Researcher: One phenylalanine stands out in the site on this target, the PRD domain-containing protein from Lactobacillus gigeriorum. It is the site's only phenylalanine, and it sits on a helix among greasy neighbours. A nanobody is the binder. Numbering runs sequentially along each chain.

Target sequence: MVLLLSKNAKDLLEKIHDSSLYLKVISFVQGLIDKNQLEPTEIQEKVLVNHLIEMVGRAKNGTALEEVDPVIFSNVSNSSLELADKVVKYIEKNIGKLSESEKYVLSIHFENMIIN

Starting nanobody, the first parent sequence: QVQLQESGGGLVQAGGSLRLSCAASGRADYTLIVGWFRQAPGKEREFVAAIFPLSGRLKYVDSVKGRFTISRDNSKNTVYLEMNSLKPEDTAVYYCGAIVYTTDSGGKGSYHRYWGQGTQVTVSS

Predicted structure:
Amino acid sequence: MVLLLSKNAKDLLEKIHDSSLYLKVISFVQGLIDKNQLEPTEIQEKVLVNHLIEMVGRAKNGTALEEVDPVIFSNVSNSSLELADKVVKYIEKNIGKLSESEKYVLSIHFENMIIN
Amino acid sequence: QVQLQESGGGLVQAGGSLRLSCAASGRADYTLIVGWFRQAPGKEREFVAAIFPLSGRLKYVDSVKGRFTISRDNSKNTVYLEMNSLKPEDTAVYYCGAIVYTTDSGGKGSYHRYWGQGTQVTVSS
Repeated sequence: MVLLLSKNAKDLLEKIHDSSLYLKVISFVQGLIDKNQLEPTEIQEKVLVNHLIEMVGRAKNGTALEEVDPVIFSNVSNSSLELADKVVKYIEKNIGKLSESEKYVLSIHFENMIIN
Repeated sequence: QVQLQESGGGLVQAGGSLRLSCAASGRADYTLIVGWFRQAPGKEREFVAAIFPLSGRLKYVDSVKGRFTISRDNSKNTVYLEMNSLKPEDTAVYYCGAIVYTTDSGGKGSYHRYWGQGTQVTVSS
């Protein structure tokens, strides 16, 4: 069962005039989650989908996420950073440029999906 | 806004123990990372220990494994660092740091990074 589109994410997408690019990014990320056998909880999916919606919005509008302090991300695994980089590159190819901070913030979502 | 306030630092002899507290106030819907970082004189701030609260995963830098324990009391909105078997090289200002997720009135989420003001830990030989 695909859980990336929660009721809260559906509400956010209903407010967006043209949601086609948002849905393409969400589907791309769902593919990464499936291929990498990640098992997000419902809360993790809700937070991720909200983040992806905002991320696509920034790419469309040419706005930038604030620069991050890299030390707070120093314990994020290389695998989480690589997944985040794939999403950033997908968005940059299809929508618009994103700041370097986007990779680091998104990687937290993948890092939280790692089973202990 | 979230505010982080550290306490519990001080001067201790090598081999001793301290417990640091990081009290959080303000509104956040979810905490994505919360943890402890330290900065010794003339050095850059470095990671010590963190919690990823959505999974419960704990992480430590190798030099403190087995000596330090991070924990969280959700009822008090407080994160702790229990420091045992302290060494002079643990001397530093200890900072609480967090990445939080909040929603505005329209339901749009955003990420915010917060640092506390720090608490001094001094371990004498």

Modeller: That residue is the target's F73. Beside it are V71 and I72, with I108 on another helix, and around this greasy patch lie polar and charged residues such as N75, E111 and E54. Every structure and every binding effect discussed here is computed, not measured.

Researcher: Start with CDR1 and CDR3 together: L32→I plus Y101→M. How does that mutant do?

Modeller: It scores below the parent sequence, which stays. Binder I32 still packs against target I108 and adds a backbone hydrogen bond to N112. M101 keeps Y101's packing on V47 and N50 but loses its hydrogen bond to N50. Nearby, binder I99 lets go of I108 and Y111 of V105, so weaker greasy packing may be the cost. The pair can't be separated.

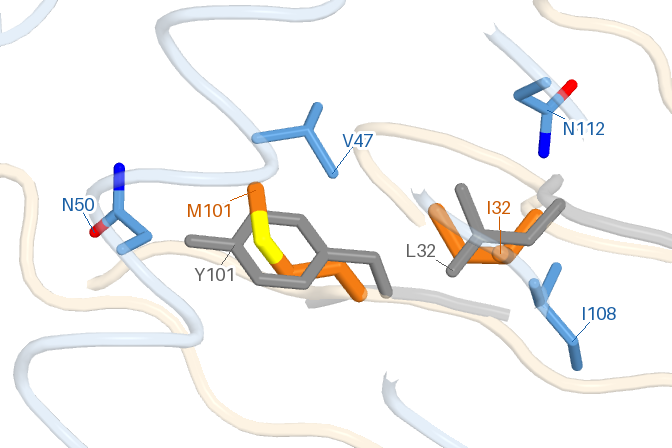
L32→I and Y101→M, with the old side chains in gray, the new ones in orange and target residues V47, N50, I108 and N112 in blue. These views use one predicted model apiece and draw its polar contacts as dashes; the description keeps to bonds found in a majority of the models.

Researcher: Next, Y30→K in CDR1 plus I99→V in CDR3. Does a charge at one and a trimmed side chain at the other matter?

Modeller: This mutant also scores below the parent sequence, so neither substitution is kept. Y30 packs on target I43 and V47, while K30 reaches only I43. V99 still touches I72, F73 and I108, as I99 does. A charged lysine probably suits the greasy I43 and V47 less well than an aromatic ring, though valine's smaller size could contribute too.

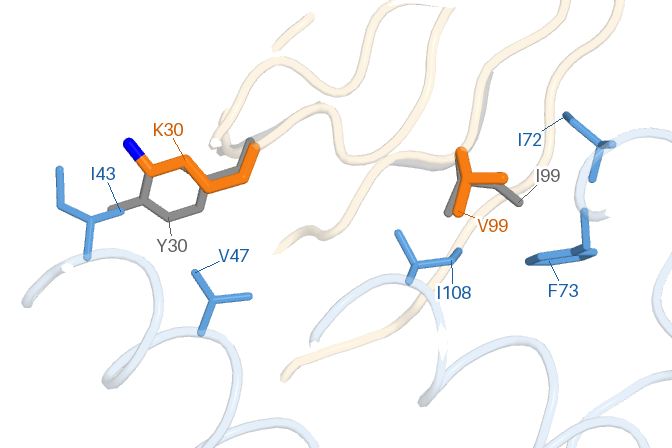
Y30→K and I99→V beside target residues I43, V47, I72, F73 and I108.

Researcher: What about R113→T alone, late in CDR3?

Modeller: It scores level with the parent sequence, and is not carried forward. R113 only grazes target D69 and I72, and T113 only grazes I72. A side chain making so little contact probably has little to lose. Elsewhere, S55 gains a backbone hydrogen bond to N112 while Y101 loses its packing on N50.

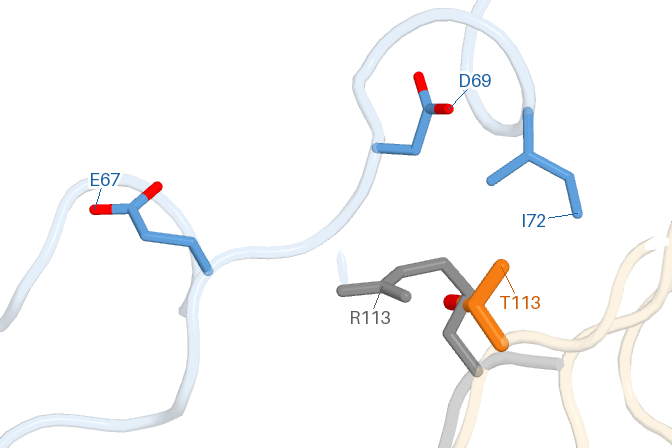
R113→T near target residues E67, D69 and I72.

Researcher: K59→Y in CDR2 exchanges a charge for a ring. What follows?

Modeller: A large drop: it scores far below the parent sequence, which stands. K59 forms a salt bridge with target E111, hydrogen-bonds to the backbone of N75 and packs on N75. Y59 keeps the packing and hydrogen-bonds to E111, but it carries no positive charge to pair with that acid, which likely hurts. Neighbouring R57 also loses its packing on I114 and N116.

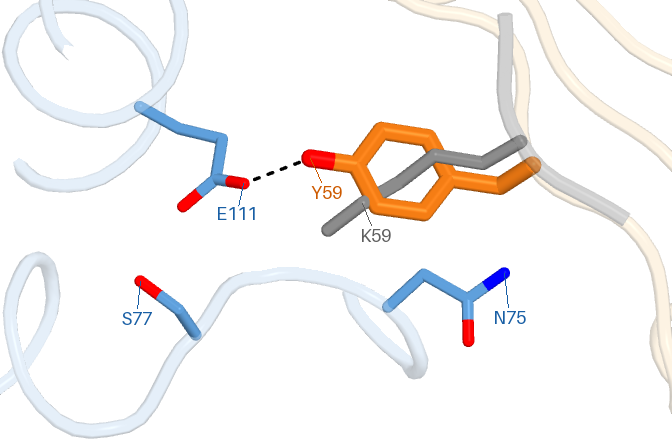
K59→Y facing target residues N75, S77 and E111.

Researcher: Now K108→L plus G109→L, two greasy side chains in CDR3.

Modeller: No real difference; the mutant scores about even with the parent sequence and is set aside. L108 packs on target L12 as well as E54, where K108 has only E54. L109 adds packing on V47 and N50 and keeps G109's backbone hydrogen bond to N50. Meanwhile Y101 swaps its contacts with N50 for hydrogen bonds to H51 and H109, and Y111 leaves H51. Gains and losses may simply offset each other.

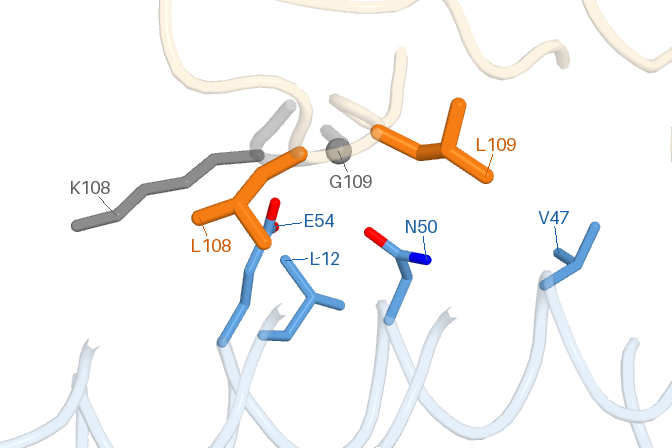
K108→L and G109→L near target residues L12, V47, N50 and E54.

Researcher: Back to the position facing F73: I99→F by itself?

Modeller: This one scores above the parent sequence and replaces it. F99 keeps I99's packing on target I72, F73 and I108 and extends it to V105. The larger aromatic side chain probably fills this greasy patch better. Binder K108 loses its packing on E54, evidently a tolerable price in the model.

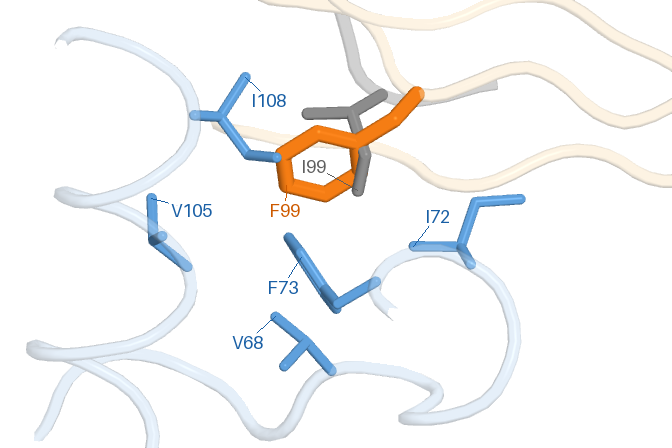
I99→F among target residues V68, I72, F73, V105 and I108.

Researcher: With F99 in place, try I33→Q in CDR1 plus R113→S in CDR3.

Modeller: The mutant scores above the parent sequence, and both substitutions carry forward. I33 packs on target I108; Q33 instead hydrogen-bonds to N75 and to the backbone of I72. In this parent, R113 has a salt bridge with D69 and packs on D69 and I72, whereas S113 only grazes them. The polar glutamine may suit N75, but the two substitutions arrive together, so the credit stays open.

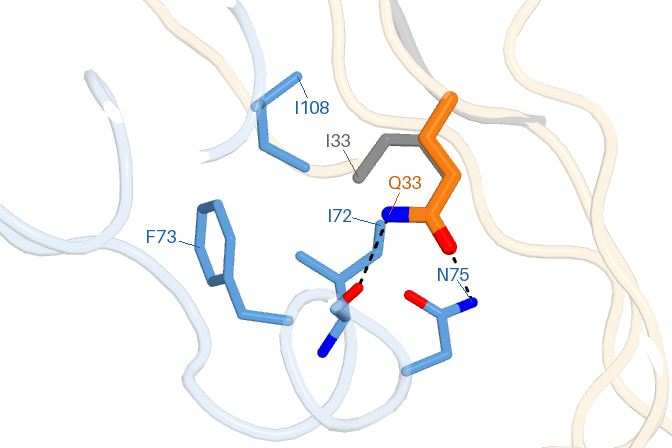
I33→Q near target residues I72, F73, N75 and I108.

Researcher: Then Y101→R plus S113→T, both in CDR3.

Modeller: Again the mutant scores above the parent sequence and takes its place. Y101 merely grazes target N50 here, while R101 forms a salt bridge with E54, an opposite-charge pairing. T113 packs on D69 and I72, which S113 barely meets. Other contacts shift both ways: L32 gains H109 and F52 gains I108, but Y30 loses I43 and L54 loses Q44. Either substitution could be responsible.

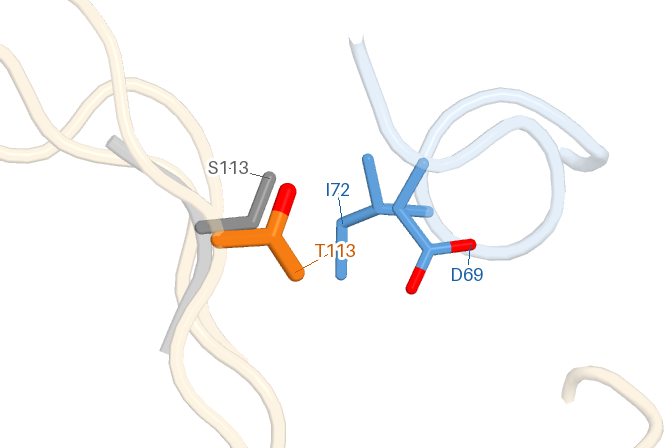
S113→T next to target residues D69 and I72.

Researcher: Is that arginine needed? Consider Y30→W plus R101→L.

Modeller: The score is about the same, so the parent sequence keeps Y30 and R101. W30 packs on target I43 and V47, where Y30 packs on V47 and H109. L101 gives up the salt bridge with E54 and only brushes V47. Tryptophan's larger aromatic surface might compensate for the lost charge pair, but this mutant alone can't show that.

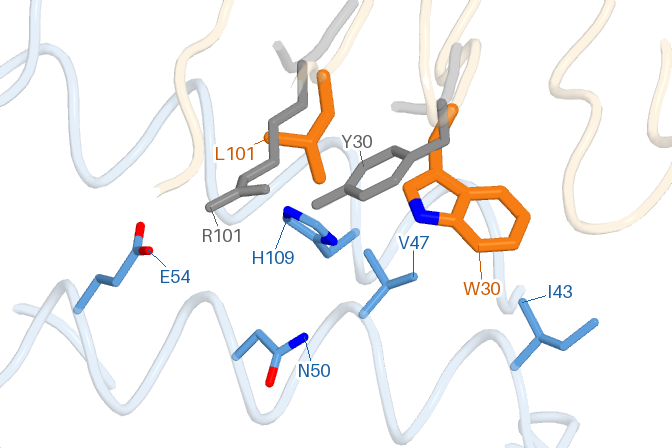
Y30→W and R101→L with target residues I43, V47, N50, E54 and H109.

Researcher: R101→N on its own is a cleaner question.

Modeller: It scores level with the parent sequence, which is retained. N101 has no lasting contact with the target, so the salt bridge to E54 is gone. G109 does regain a backbone hydrogen bond to E54. The charge pair seems to add little to predicted binding.

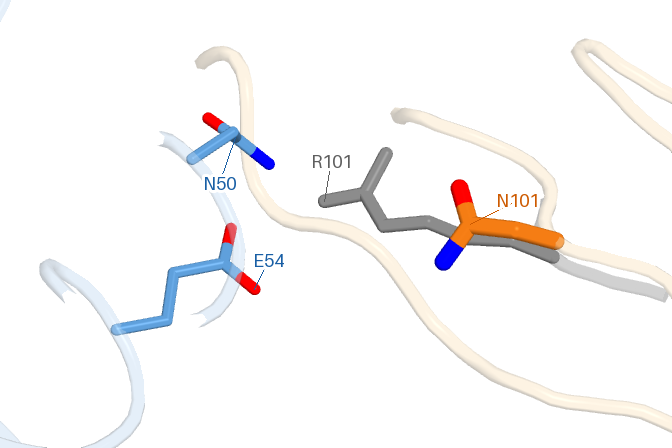
R101→N opposite target residues N50 and E54.

Researcher: And R101→H?

Modeller: Much the same score again, and no change of parent sequence. H101 just grazes target N50 and E54 in place of the salt bridge, and W115 gains packing on D69. This fits the asparagine result: position 101 looks tolerant.

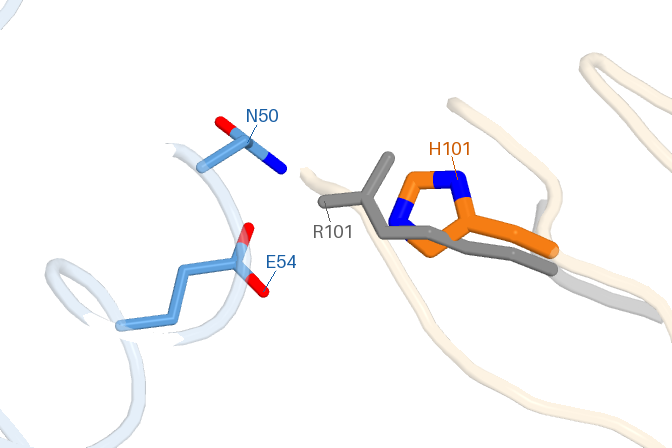
R101→H opposite target residues N50 and E54.

Researcher: Two aromatics in CDR3 next: A98→Y plus S110→F.

Modeller: They leave the score essentially where it is, and the parent sequence stays. Y98 touches target I72 as lightly as A98 does. F110 packs on E66, which S110 only grazes. Greasy surface laid against a charged glutamate probably earns little.

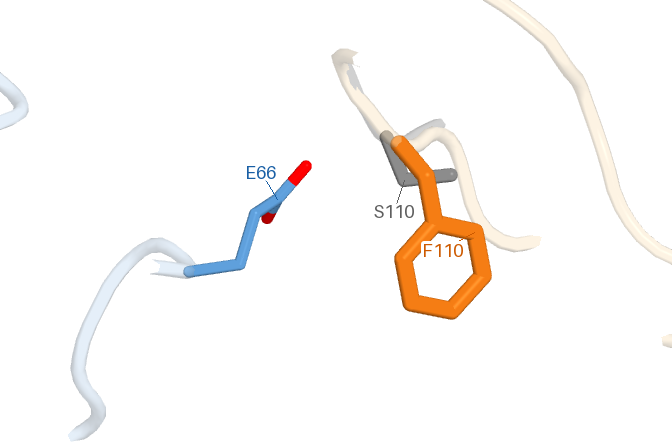
S110→F against target residue E66.

Researcher: In CDR2, how about P53→S plus R57→Q?

Modeller: It scores on a par with the parent sequence, so P53 and R57 remain. R57 has a salt bridge with target E111 and packs on I114; Q57 only skims E111, I114 and N116. S53 gains a backbone hydrogen bond to N112, as does S55. Those bonds may offset the lost charge pair, and K59 is still there to pair with E111.

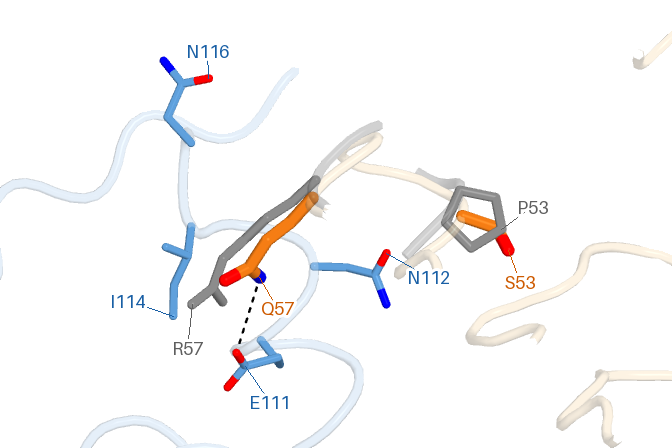
P53→S and R57→Q near target residues E111, N112, I114 and N116.

Researcher: If phenylalanine works at 99, what of a larger ring? L58→V plus F99→W.

Modeller: It scores far below the parent sequence and is dropped. W99 packs on the same target residues as F99: V68, I72, F73, V105 and I108. V58 loses a faint touch on N116, and F52 loses I108. These contacts don't account for so large a drop. Tryptophan may be too bulky here, but L58→V is not ruled out.

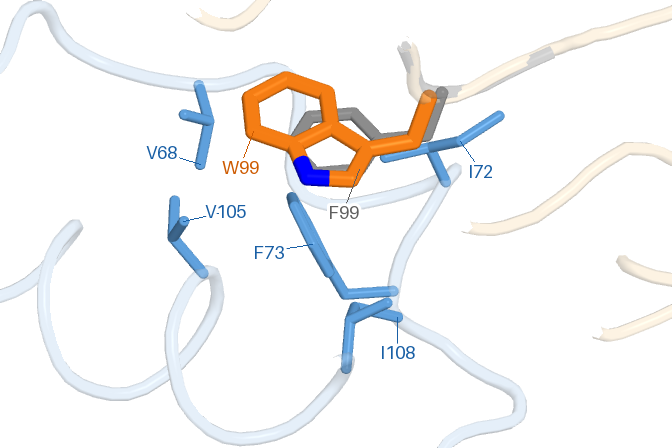
F99→W among target residues V68, I72, F73, V105 and I108.

Researcher: Last, G97→W, at the start of CDR3.

Modeller: It scores below the parent sequence, which therefore stands. G97 barely meets target I72, while W97 packs on it. In exchange, L32 loses H109 and R45 loses V71. So large a side chain probably disturbs its neighbours.

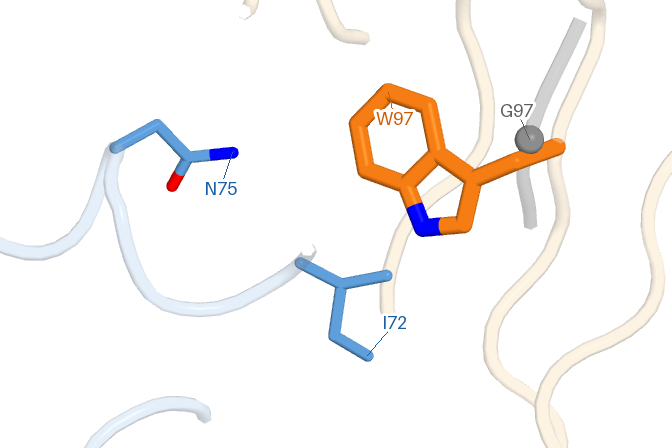
G97→W near target residues I72 and N75.

Researcher: So which design ends up best?

Modeller: The parent sequence carrying I33→Q, I99→F, Y101→R and R113→T. It scores far above the starting design, and its predicted interface is confident.

Final nanobody: QVQLQESGGGLVQAGGSLRLSCAASGRADYTLQVGWFRQAPGKEREFVAAIFPLSGRLKYVDSVKGRFTISRDNSKNTVYLEMNSLKPEDTAVYYCGAFVRTTDSGGKGSYHTYWGQGTQVTVSS

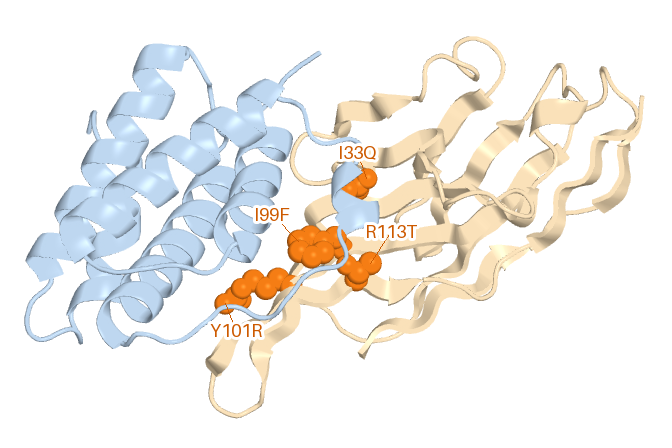
The whole final complex, with the target in pale blue, the nanobody in pale orange and the side chains that differ from the start as orange spheres.

Researcher: What does this target want from a binder?

Modeller: The predictions favor a greasy aromatic at position 99, set against the target's I72, F73, V105 and I108. Phenylalanine beats isoleucine there on its own; valine and tryptophan appear only in lower-scoring pairs, so their share of the blame is uncertain. They also favor a positive charge at 59, where lysine meets E111 and the backbone of N75, and tyrosine is a poor stand-in.

Position 33 seems to welcome a polar glutamine facing N75, though it was only tried alongside a change at 113. An aromatic at 30 looks safer than lysine, again judged from pairs. Position 113 accepts threonine, but its own contribution is unclear.

Two salt bridges look less essential than they appear. R101 can become asparagine or histidine with no clear change, and R57 can become glutamine, at least alongside P53→S. What to avoid is losing the charge at 59 or forcing a bulky tryptophan in at 97: there, one more contact with I72 does not make up for the rest. An added contact is not, by itself, a predicted gain.